The target was a winged helix-turn-helix transcriptional regulator from Sulfolobaceae, with the sequence: MDTLDKLIFYNIFINPRISKRELAKKLNLSLSSLIYRLNKLQKFIEGYYTYVDPVILGYKKAIVIHNQENISNESVRFKCIEGYIISEIFGEDINKEIEKISPTFYQIIPNRKYSLSKLDYKIINLLVKNPLISDKEIAIQLGKSSKTVNRHLSFLISNNFVKIVPRIDIAKLDFLLYSIISQTINKQIKHIFKYPPIYIGFAENLEEIVKLSKFGKISIKSEYKVNNWIFNDQKFRTQFYLN

The starting design was a minibinder of 68 residues: SKKTHREVFREAAKYIDDELAKAFLYGVLRRYEEEKNRRIARKILRELRKVYGKRYPEAFRIADEFMS

Computed backbone of the complex, before any changes:
């Protein structure tokens, strides 16, 4: 992958729903040049996850470092080559959830206010089923205007209540996925998730990772997974999912 | 009969003085023992060799033998 391919890939990773026309304009490329490069990059993308922030149902959250291969109430995990796992967990009583895991490190994520409409929850349900569903298709299925759907969708994404995450085979990609634990903000990090002081990002090569080690403790990731917890969540089914 | 990642690491680490290089190599060898992780382990080893291979040629020879 050349430098431009890597830049295109990063933009697709952080915003998989961006239009090809908008991305081409952003990167100062012709549409045909962008499409040619995107076709080469699509082979690395095996699918998409829809991350849903558990806060939308009033859950509390924590980031934990642990060694358990399977845990409940997990929204996302990052497996380190060193053998430990970094997970976002959630629950009604976050301290009890932390105790079940007995992690070597944890940090409770500060609460945030949320105000989601019934339409927002219906849109989330469709996104979980089809992460790249178009605004038009959502509008058709919910009997709403495309303008109304676009407004609600932009709200959900810009506030990080949902995040569309590519599923990639990182073994084939020219990037390295890493975490850093740092007390300083590093604006050069191409991060995909952040749980200060923990950041999950991409590096183009190992030299970049080694240079970052002066800012904090680093580990390389062997895999990541976004759990589709919402399909089995009783609060979601009771309140928003029933047909 | 077959060496473990811990045995291989103990031998290879004798030739490495950089603690970050040791930590990454241990992780690579450990992931290689898990069949589903062999591809990512080999990728990371190639990246380590680009940075550390000339400094620690014997360590990477030992790792290559295990991961062949």
């Amino acid at each position: 992958m050349d430098t431009l391919d890597k830049l295109i890939f990063y933009n697709i990773f952080i915003n998989p729903r961006i239009s090809k026309r908008e991305l081409a304009k952003k990167l100062n490329l012709s549409l045909s040049s962008l499409i040619y490069r995107l076709n080469k990059l699509q082979k690395f993308i095996e699918g998409y996850y829809t991350y849903v922030d558990p806060v939308i149902l009033g859950y509390k959250k924590a980031i934990v470092i642990h060694n358990q291969e399977n845990i409940s109430n997990e929204s996302v995990r990052f497996k380190c080559i060193e053998g430990y796992i970094i997970s976002e967990i959630f629950g009604e009583d976050i301290n009890k959830e932390i105790e079940k895991i007995s992690p070597t490190f944890y940090q409770i994520i500060p609460n945030r206010k949320y105000s989601l409409s019934k339409l927002d929850y219906k849109i989330i349900n469709l996104l979980v089923k089809n992460p790249l569903i178009s605004d038009k298709e959502i509008a058709i299925q919910l009997g709403k205007s495309s303008k109304t759907v676009n407004r609600h969708l932009s709200f959900l994404i810009s506030n990080n209540f949902v995040k569309i995450v590519p599923r990639i085979d990182i073994a084939k990609l020219d990037f390295l996925l890493y975490s850093i634990i740092s007390q300083t903000i590093n604006k050069q990090i191409k991060h995909i998730f952040k749980y200060p002081p923990i950041y999950i990002g991409f590096a183009e090569n190992l030299e970049e990772i080694v240079k970052l080690s002066k800012f904090g403790k680093i580990s390389i990731k062997s895999e990541y997974k976004v759990n589709n917890w919402i399909f089995n969540d009783q609060k979601f089914r009771t309140q928003f999912y029933l047909n | 009969s077959k060496k473990t990642h811990r045995e291989v690491f103990r031998e290879a680490a004798k030739y490495i003085d950089d603690e970050l290089a040791k930590a990454f190599l241990y992780g690579v060898l450990r992931r290689y023992e898990e069949e589903k992780n062999r591809r990512i382990a080999r990728k990371i080893l190639r990246e380590l060799r680009k940075v550390y291979g000339k400094r620690y040629p014997e360590a990477f020879r030992i790792a290559d033998e295990f991961m062949s």

The site on the target had a hydrophobic core, formed by Ile81, Leu176, Leu206, Val210 and Ile220. Beside it lay Lys79, a loop carrying Glu82, and the stretch from Asp169 to Phe175, which offered backbone groups for hydrogen bonding. The binder met this surface with its second helix (Leu20, Phe24, Arg30, Arg31 and Glu34) and its third (Arg39, Ile40, Lys43, Ile44, Glu47, Leu48 and Val51). All structures and outcomes here were predicted rather than measured, and real binding may differ. Each mutant was made from, and compared with, the working design, meaning the best one up to that point.

Methionine in place of Leu48, in the binder's third helix, made the modelled interaction stronger. Both side chains lay against the target's Leu206, so the contacts alone did not explain the gain, although the flexible, unbranched methionine may have fitted more comfortably. Met48 entered the working design.

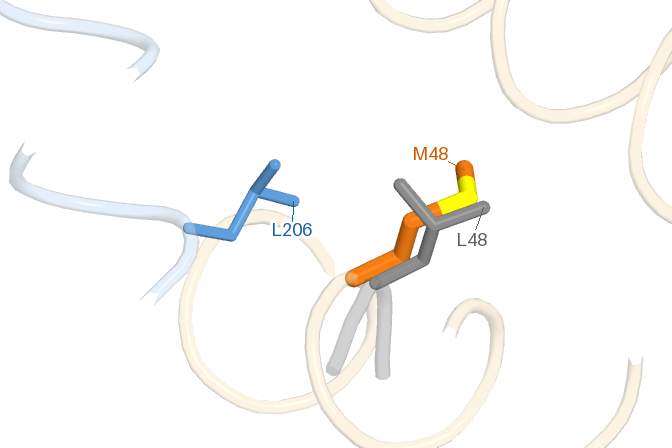
Methionine (orange) in place of Leu48 (gray), beside the target's Leu206 (blue). Dashes in these pictures mark polar contacts in a single prediction; the description keeps to bonds found in a majority of the models.

With tyrosine in place of Phe24 and methionine in place of Glu47, the modelled interaction became far weaker. Phe24 had rested on the target's Leu206 and Ile220, and Glu47 on its Leu176, but the mutant could not be placed reliably. A hydroxyl may have been unwelcome among those hydrophobic side chains, or the glutamate may have been missed. Neither mutation was kept.

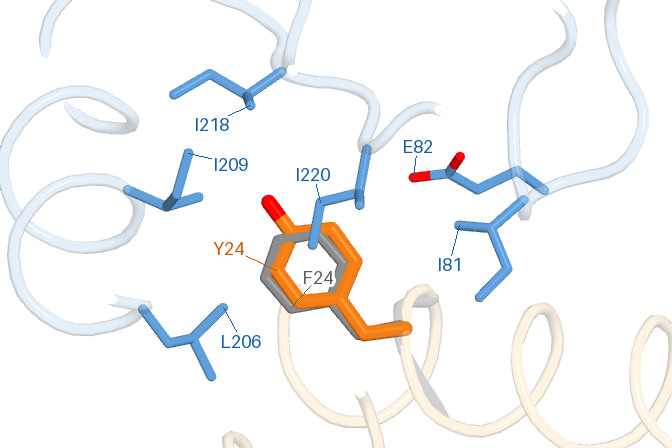
Tyrosine in place of Phe24, with target residues including Ile81, Leu206 and Ile220.

Leucine in place of Tyr52, in the third helix, greatly weakened the modelled interaction. The tyrosine had only grazed the target's Leu206 and Val210, yet without it no dependable binding arrangement emerged. Such light contact did not account for the loss; perhaps the ring supported the binder's own fold. Tyr52 stayed.

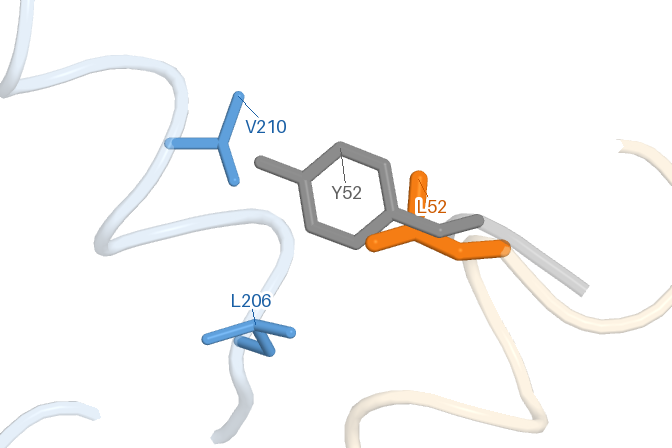
Leucine in place of Tyr52, with the target's Leu206 and Val210.

A mutant with lysine in place of both Gly27 and Arg39 gave a much weaker modelled interaction and was set aside. Gly27, in the second helix, had scarcely met the target's Ile81 and Glu82. Lys27 formed a salt bridge with Glu82, and some contacts appeared elsewhere, but the binder's Arg30 lost its hold on that glutamate. Lys39 lacked the arginine's salt bridge to the target's Asp169. Either mutation could have been responsible, and the new contacts did not compensate.

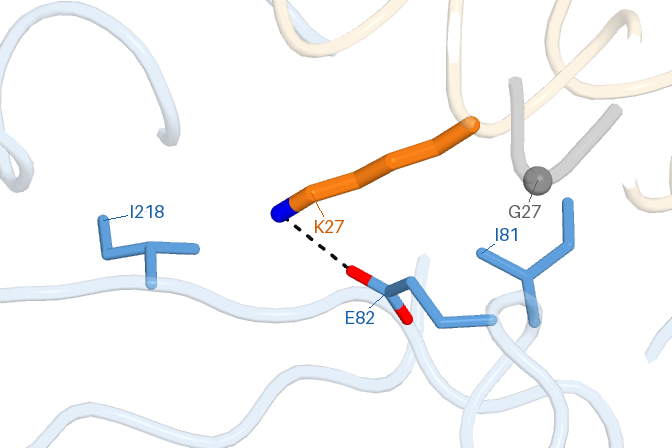
Lysine in place of Gly27, with the target's Ile81, Glu82 and Ile218.

Proline in place of Glu47 left the modelled interaction far weaker. The glutamate had leaned on the target's Leu176, whereas the mutant had no well-defined position. Proline lacks the backbone hydrogen that a helix uses for its own bonding, so it probably distorted the third helix as well as removing the glutamate side chain.

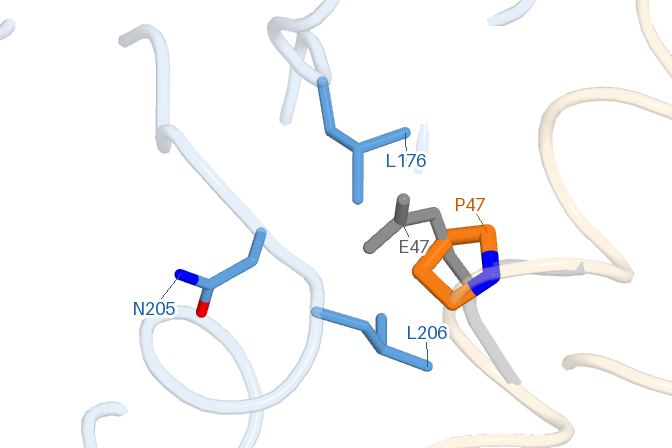
Proline in place of Glu47, laid onto the earlier design's pose, with the target's Leu176, Asn205 and Leu206.

When methionine stood in place of both Gly27 and Tyr52, the modelled interaction weakened sharply. Both original residues had touched the target only lightly, yet the mutant yielded no trustworthy complex. Replacing Tyr52 alone had already been costly, so the share owed to position 27 was unclear.

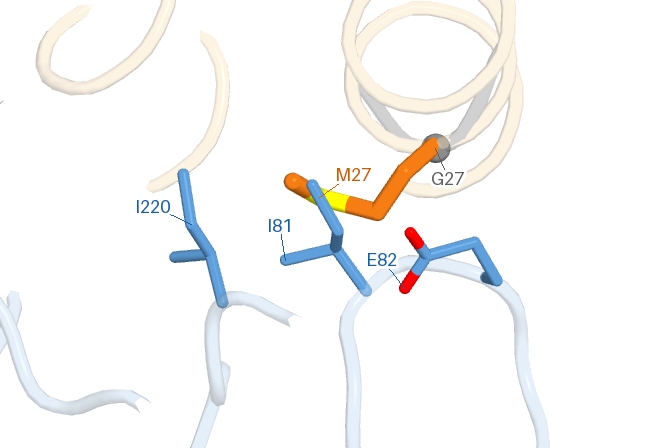
Methionine in place of Gly27, laid onto the earlier design's pose, with the target's Ile81, Glu82 and Ile220.

Aspartate in place of Glu47 made the modelled interaction much weaker. With the same charge but one methylene fewer, it only brushed the target's Leu176 and Leu206. Elsewhere, the binder's Arg30 and Lys43 lost their hydrogen bonds to the target backbone at Glu82 and Ile170, respectively. Charge alone was therefore insufficient at position 47, and reach seemed to matter.

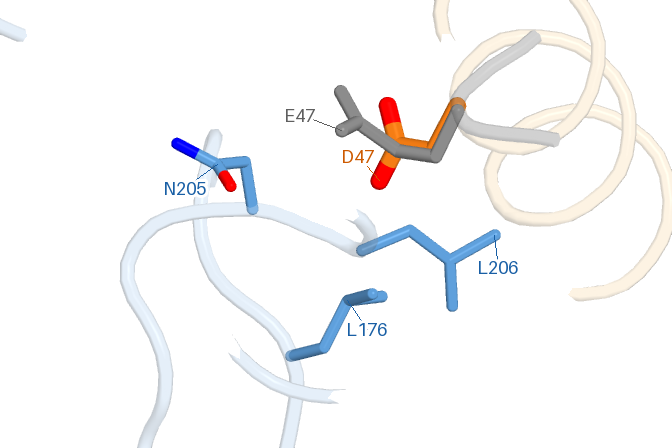
Aspartate in place of Glu47, with the target's Leu176, Asn205 and Leu206.

Glutamate in place of Arg30, in the second helix, left the modelled interaction essentially unchanged. The arginine had lain against the target's Glu82 and hydrogen-bonded to its backbone, while the glutamate hardly reached it. Since even a charge reversal was tolerated, those contacts apparently contributed little. The working design retained Arg30.

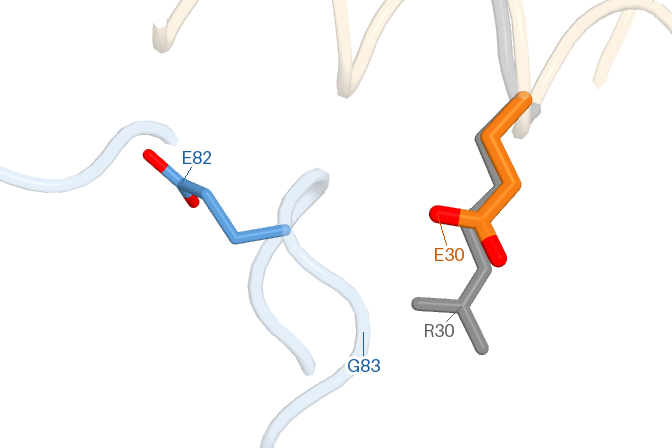
Glutamate in place of Arg30, with the target's Glu82 and Gly83.

With tyrosine in place of Gly27, the modelled interaction grew far weaker, and the binder's placement became uncertain. Glycine had sat close to the target's Ile81 and Glu82. Its value probably lay in having no side chain, which would let the second helix approach that loop more closely than an aromatic ring could allow.

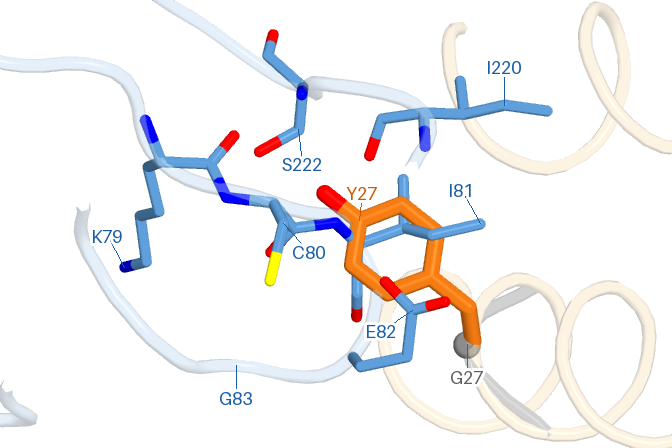
Tyrosine in place of Gly27, laid onto the earlier design's pose, with target residues including Ile81, Glu82 and Ile220.

Methionine in place of Glu47, combined with valine in place of Tyr52, produced a much weaker modelled interaction. The original residues had faced the target's Leu176, Leu206 and Val210, but no reliable contacts could be assigned to their replacements. Both positions had already proved sensitive singly, and this mutant did not separate their effects.

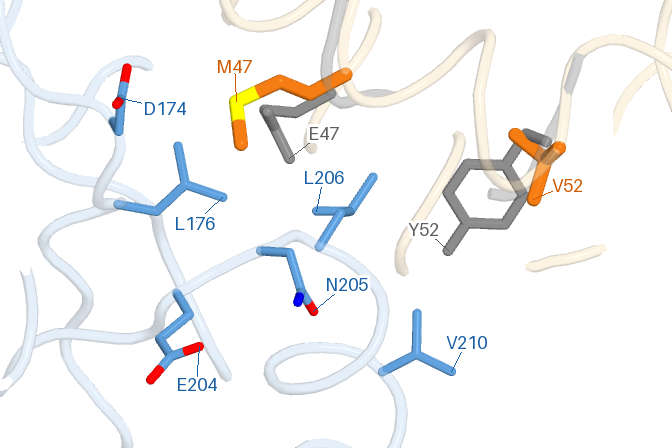
Methionine in place of Glu47 and valine in place of Tyr52, with target residues including Leu176, Leu206 and Val210.

For glutamate in place of Arg39 and threonine in place of Glu47, the modelled interaction was far weaker, with no convincing docked structure. Arg39 had formed a salt bridge with the target's Asp169, which a glutamate might repel. Threonine is short and a poor helix former, however, and could have caused the loss by itself. The working design still carried only the Met48 mutation.

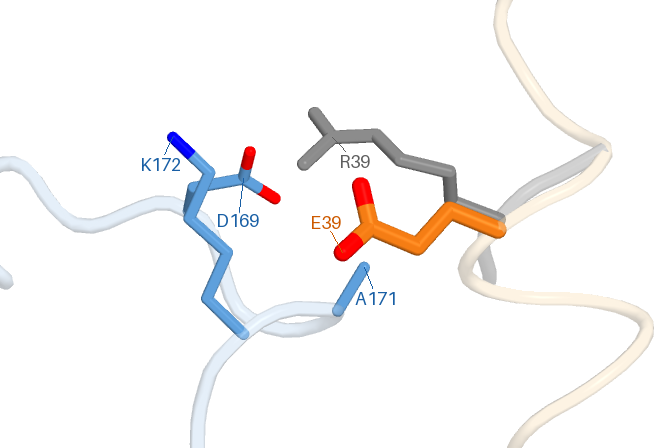
Glutamate in place of Arg39, with the target's Asp169, Ala171 and Lys172.

Isoleucine in place of Phe24 and leucine in place of Ile40 together strengthened the modelled interaction. Ile24 kept contact with the target's Ile220 but gave up Leu206, and Leu40 kept the target's Ala171 and Ser222 but gave up Ile170. Meanwhile the binder's Glu47 settled against Asn205 and its Tyr52 against Leu206, although Arg39 lost the salt bridge to Asp169. The reshaped hydrophobic side chains may have let the helices seat better. Neither could be credited alone, and both were carried forward.

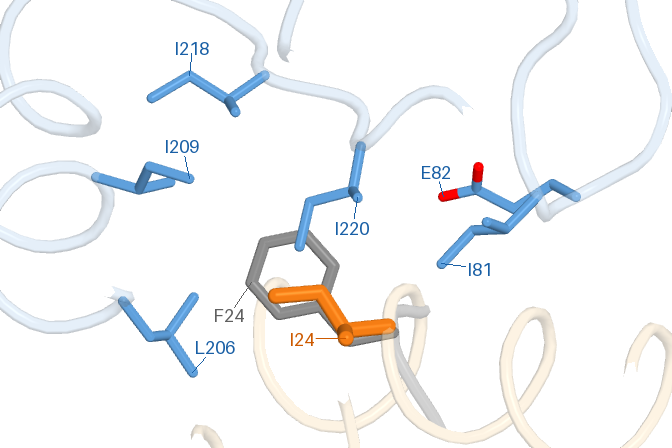
Isoleucine in place of Phe24, with target residues including Ile81, Leu206 and Ile220.

With leucine in place of Arg31, in the second helix, the modelled interaction got stronger. The arginine had contacted the target's Ile81 and hydrogen-bonded to its backbone, but had also held a positive charge near the target's Lys79. Leucine only skimmed Ile81 and Ser222, and the binder's Arg30 took over the hydrogen bond and met Gly83. Less crowding of positive charge may have helped, though Arg30 now approached Lys79 itself. Leu31 joined the working design.

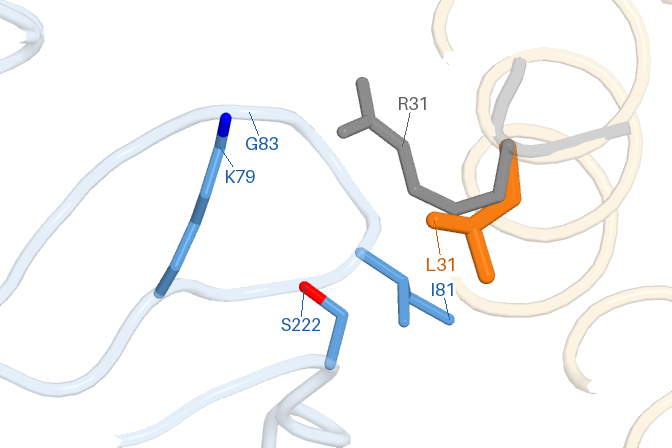
Leucine in place of Arg31, with the target's Lys79, Ile81, Gly83 and Ser222.

Valine in place of Gly27, with arginine in place of Leu31, weakened the modelled interaction severely. The light contacts around the target's Ile81 gave way to a complex too uncertain to interpret. The previous working design had docked with Arg31 and differed from this mutant only at position 27, so the branched valine was the likely cause of most of the loss.

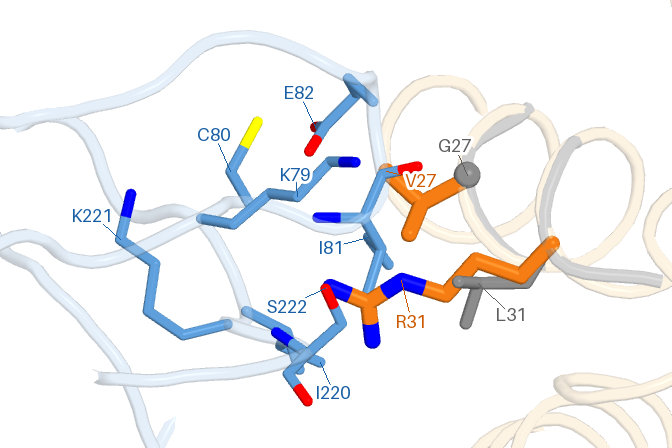
Arginine in place of Leu31 and valine in place of Gly27, laid onto the earlier design's pose, with target residues including Lys79, Ile81 and Glu82.

A mutant carrying tyrosine in place of Glu35 and histidine in place of Glu47 had a weaker modelled interaction. Glu35, in the second helix, had formed a salt bridge with the target's Lys79, despite lying near its Glu69. Tyr35 instead lay against Lys79 and Ser222 and hydrogen-bonded to the backbone of Cys80. His47 touched the target's Leu176, Asn205 and Leu206 but lacked the hydrogen bond that Glu47 by then made to the Leu206 backbone. The new contacts apparently did not repay the loss of one or both carboxylates, and the glutamates stayed.

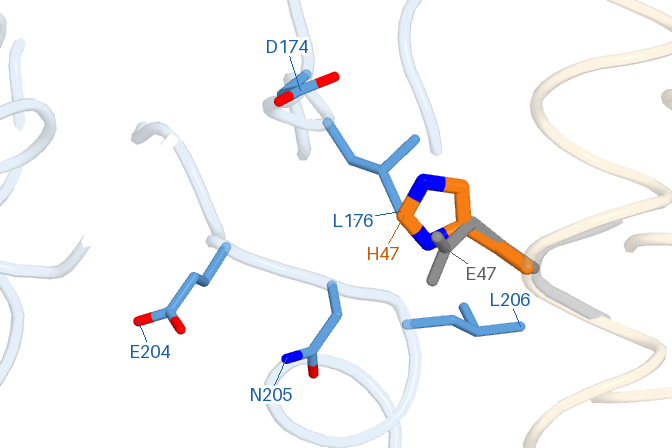
Histidine in place of Glu47, with target residues including Leu176, Asn205 and Leu206.

Glycine in place of Leu40 weakened the modelled interaction. Leucine had filled the space against the target's Ala171 and Ser222, whereas glycine made only faint contact with Ala171. The mutation probably left a gap and may also have loosened the third helix, so the leucine remained.

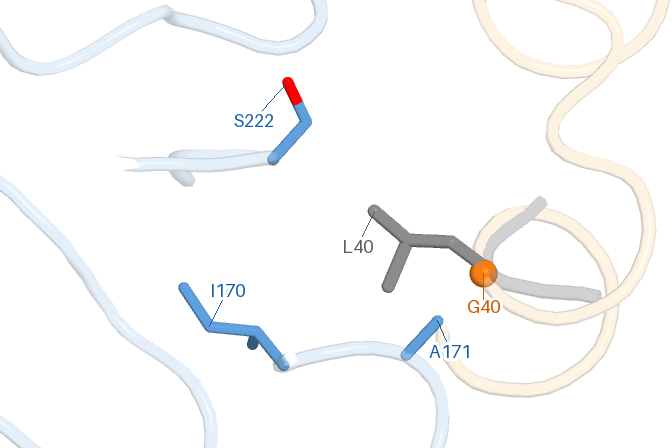
Glycine in place of Leu40, with the target's Ile170, Ala171 and Ser222.

With alanine in place of Leu20, in the second helix, the modelled interaction became weaker. Leucine had reached the target's Val210, but alanine made no lasting contact, and the salt bridge from the binder's Glu35 to Lys79 also disappeared. Because alanine suits helices well, lost hydrophobic contact seemed a likelier explanation than a damaged helix.

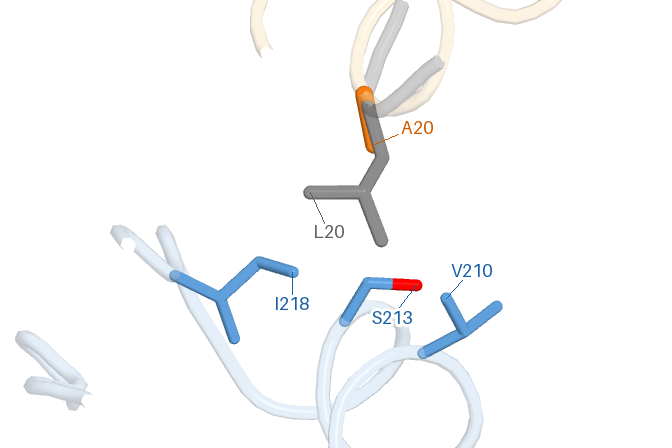
Alanine in place of Leu20, with the target's Val210, Ser213 and Ile218.

The best design of the series combined Ile24, Leu31, Leu40 and Met48. Its interface was predicted with confidence, and its modelled interaction was far stronger than that of the start. Its sequence was: SKKTHREVFREAAKYIDDELAKAILYGVLRLYEEEKNRRLARKILREMRKVYGKRYPEAFRIADEFMS

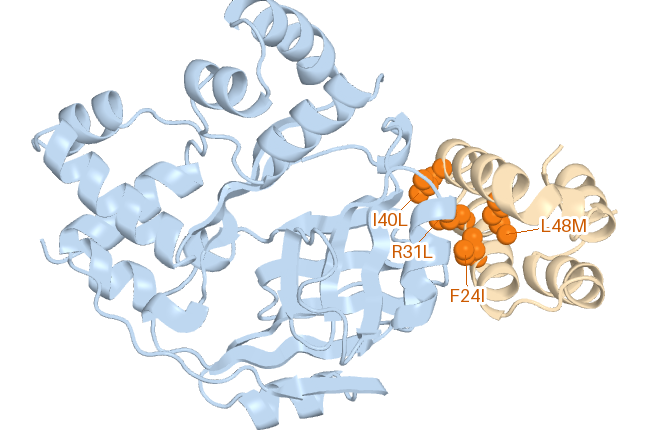
The whole final complex, with the target pale blue, the binder pale orange and the side chains that differ from the start as orange spheres.

The predictions favored a binder that covered the target's hydrophobic surface with medium-sized nonpolar side chains: Leu20 on Val210, Ile24 on Ile220, Leu40 on Ala171 and Ser222, and Met48 on Leu206, with the aromatic Tyr52 alongside. Among the binder's polar residues, glutamate was preferred at position 47, where it could reach the target backbone at Leu206, and every mutant lacking it fared worse. Leucine was preferred to arginine at position 31, near the target's Lys79, while position 30 tolerated a charge reversal when tested. The binder's Lys43, hydrogen-bonded to the backbone of the target's Ile170, Leu173 and Phe175, and its hydrophobic Ile44 and Val51 belonged to both the starting and final interfaces but were never varied.

The predictions disfavored adding a side chain at the binder's Gly27, trimming Leu20 or Leu40, replacing Tyr52, and putting a shorter residue or proline at position 47. Overall, they appeared to reward a close fit of the two helices, with room left for the target's Ile81 and Glu82, more than additional salt bridges.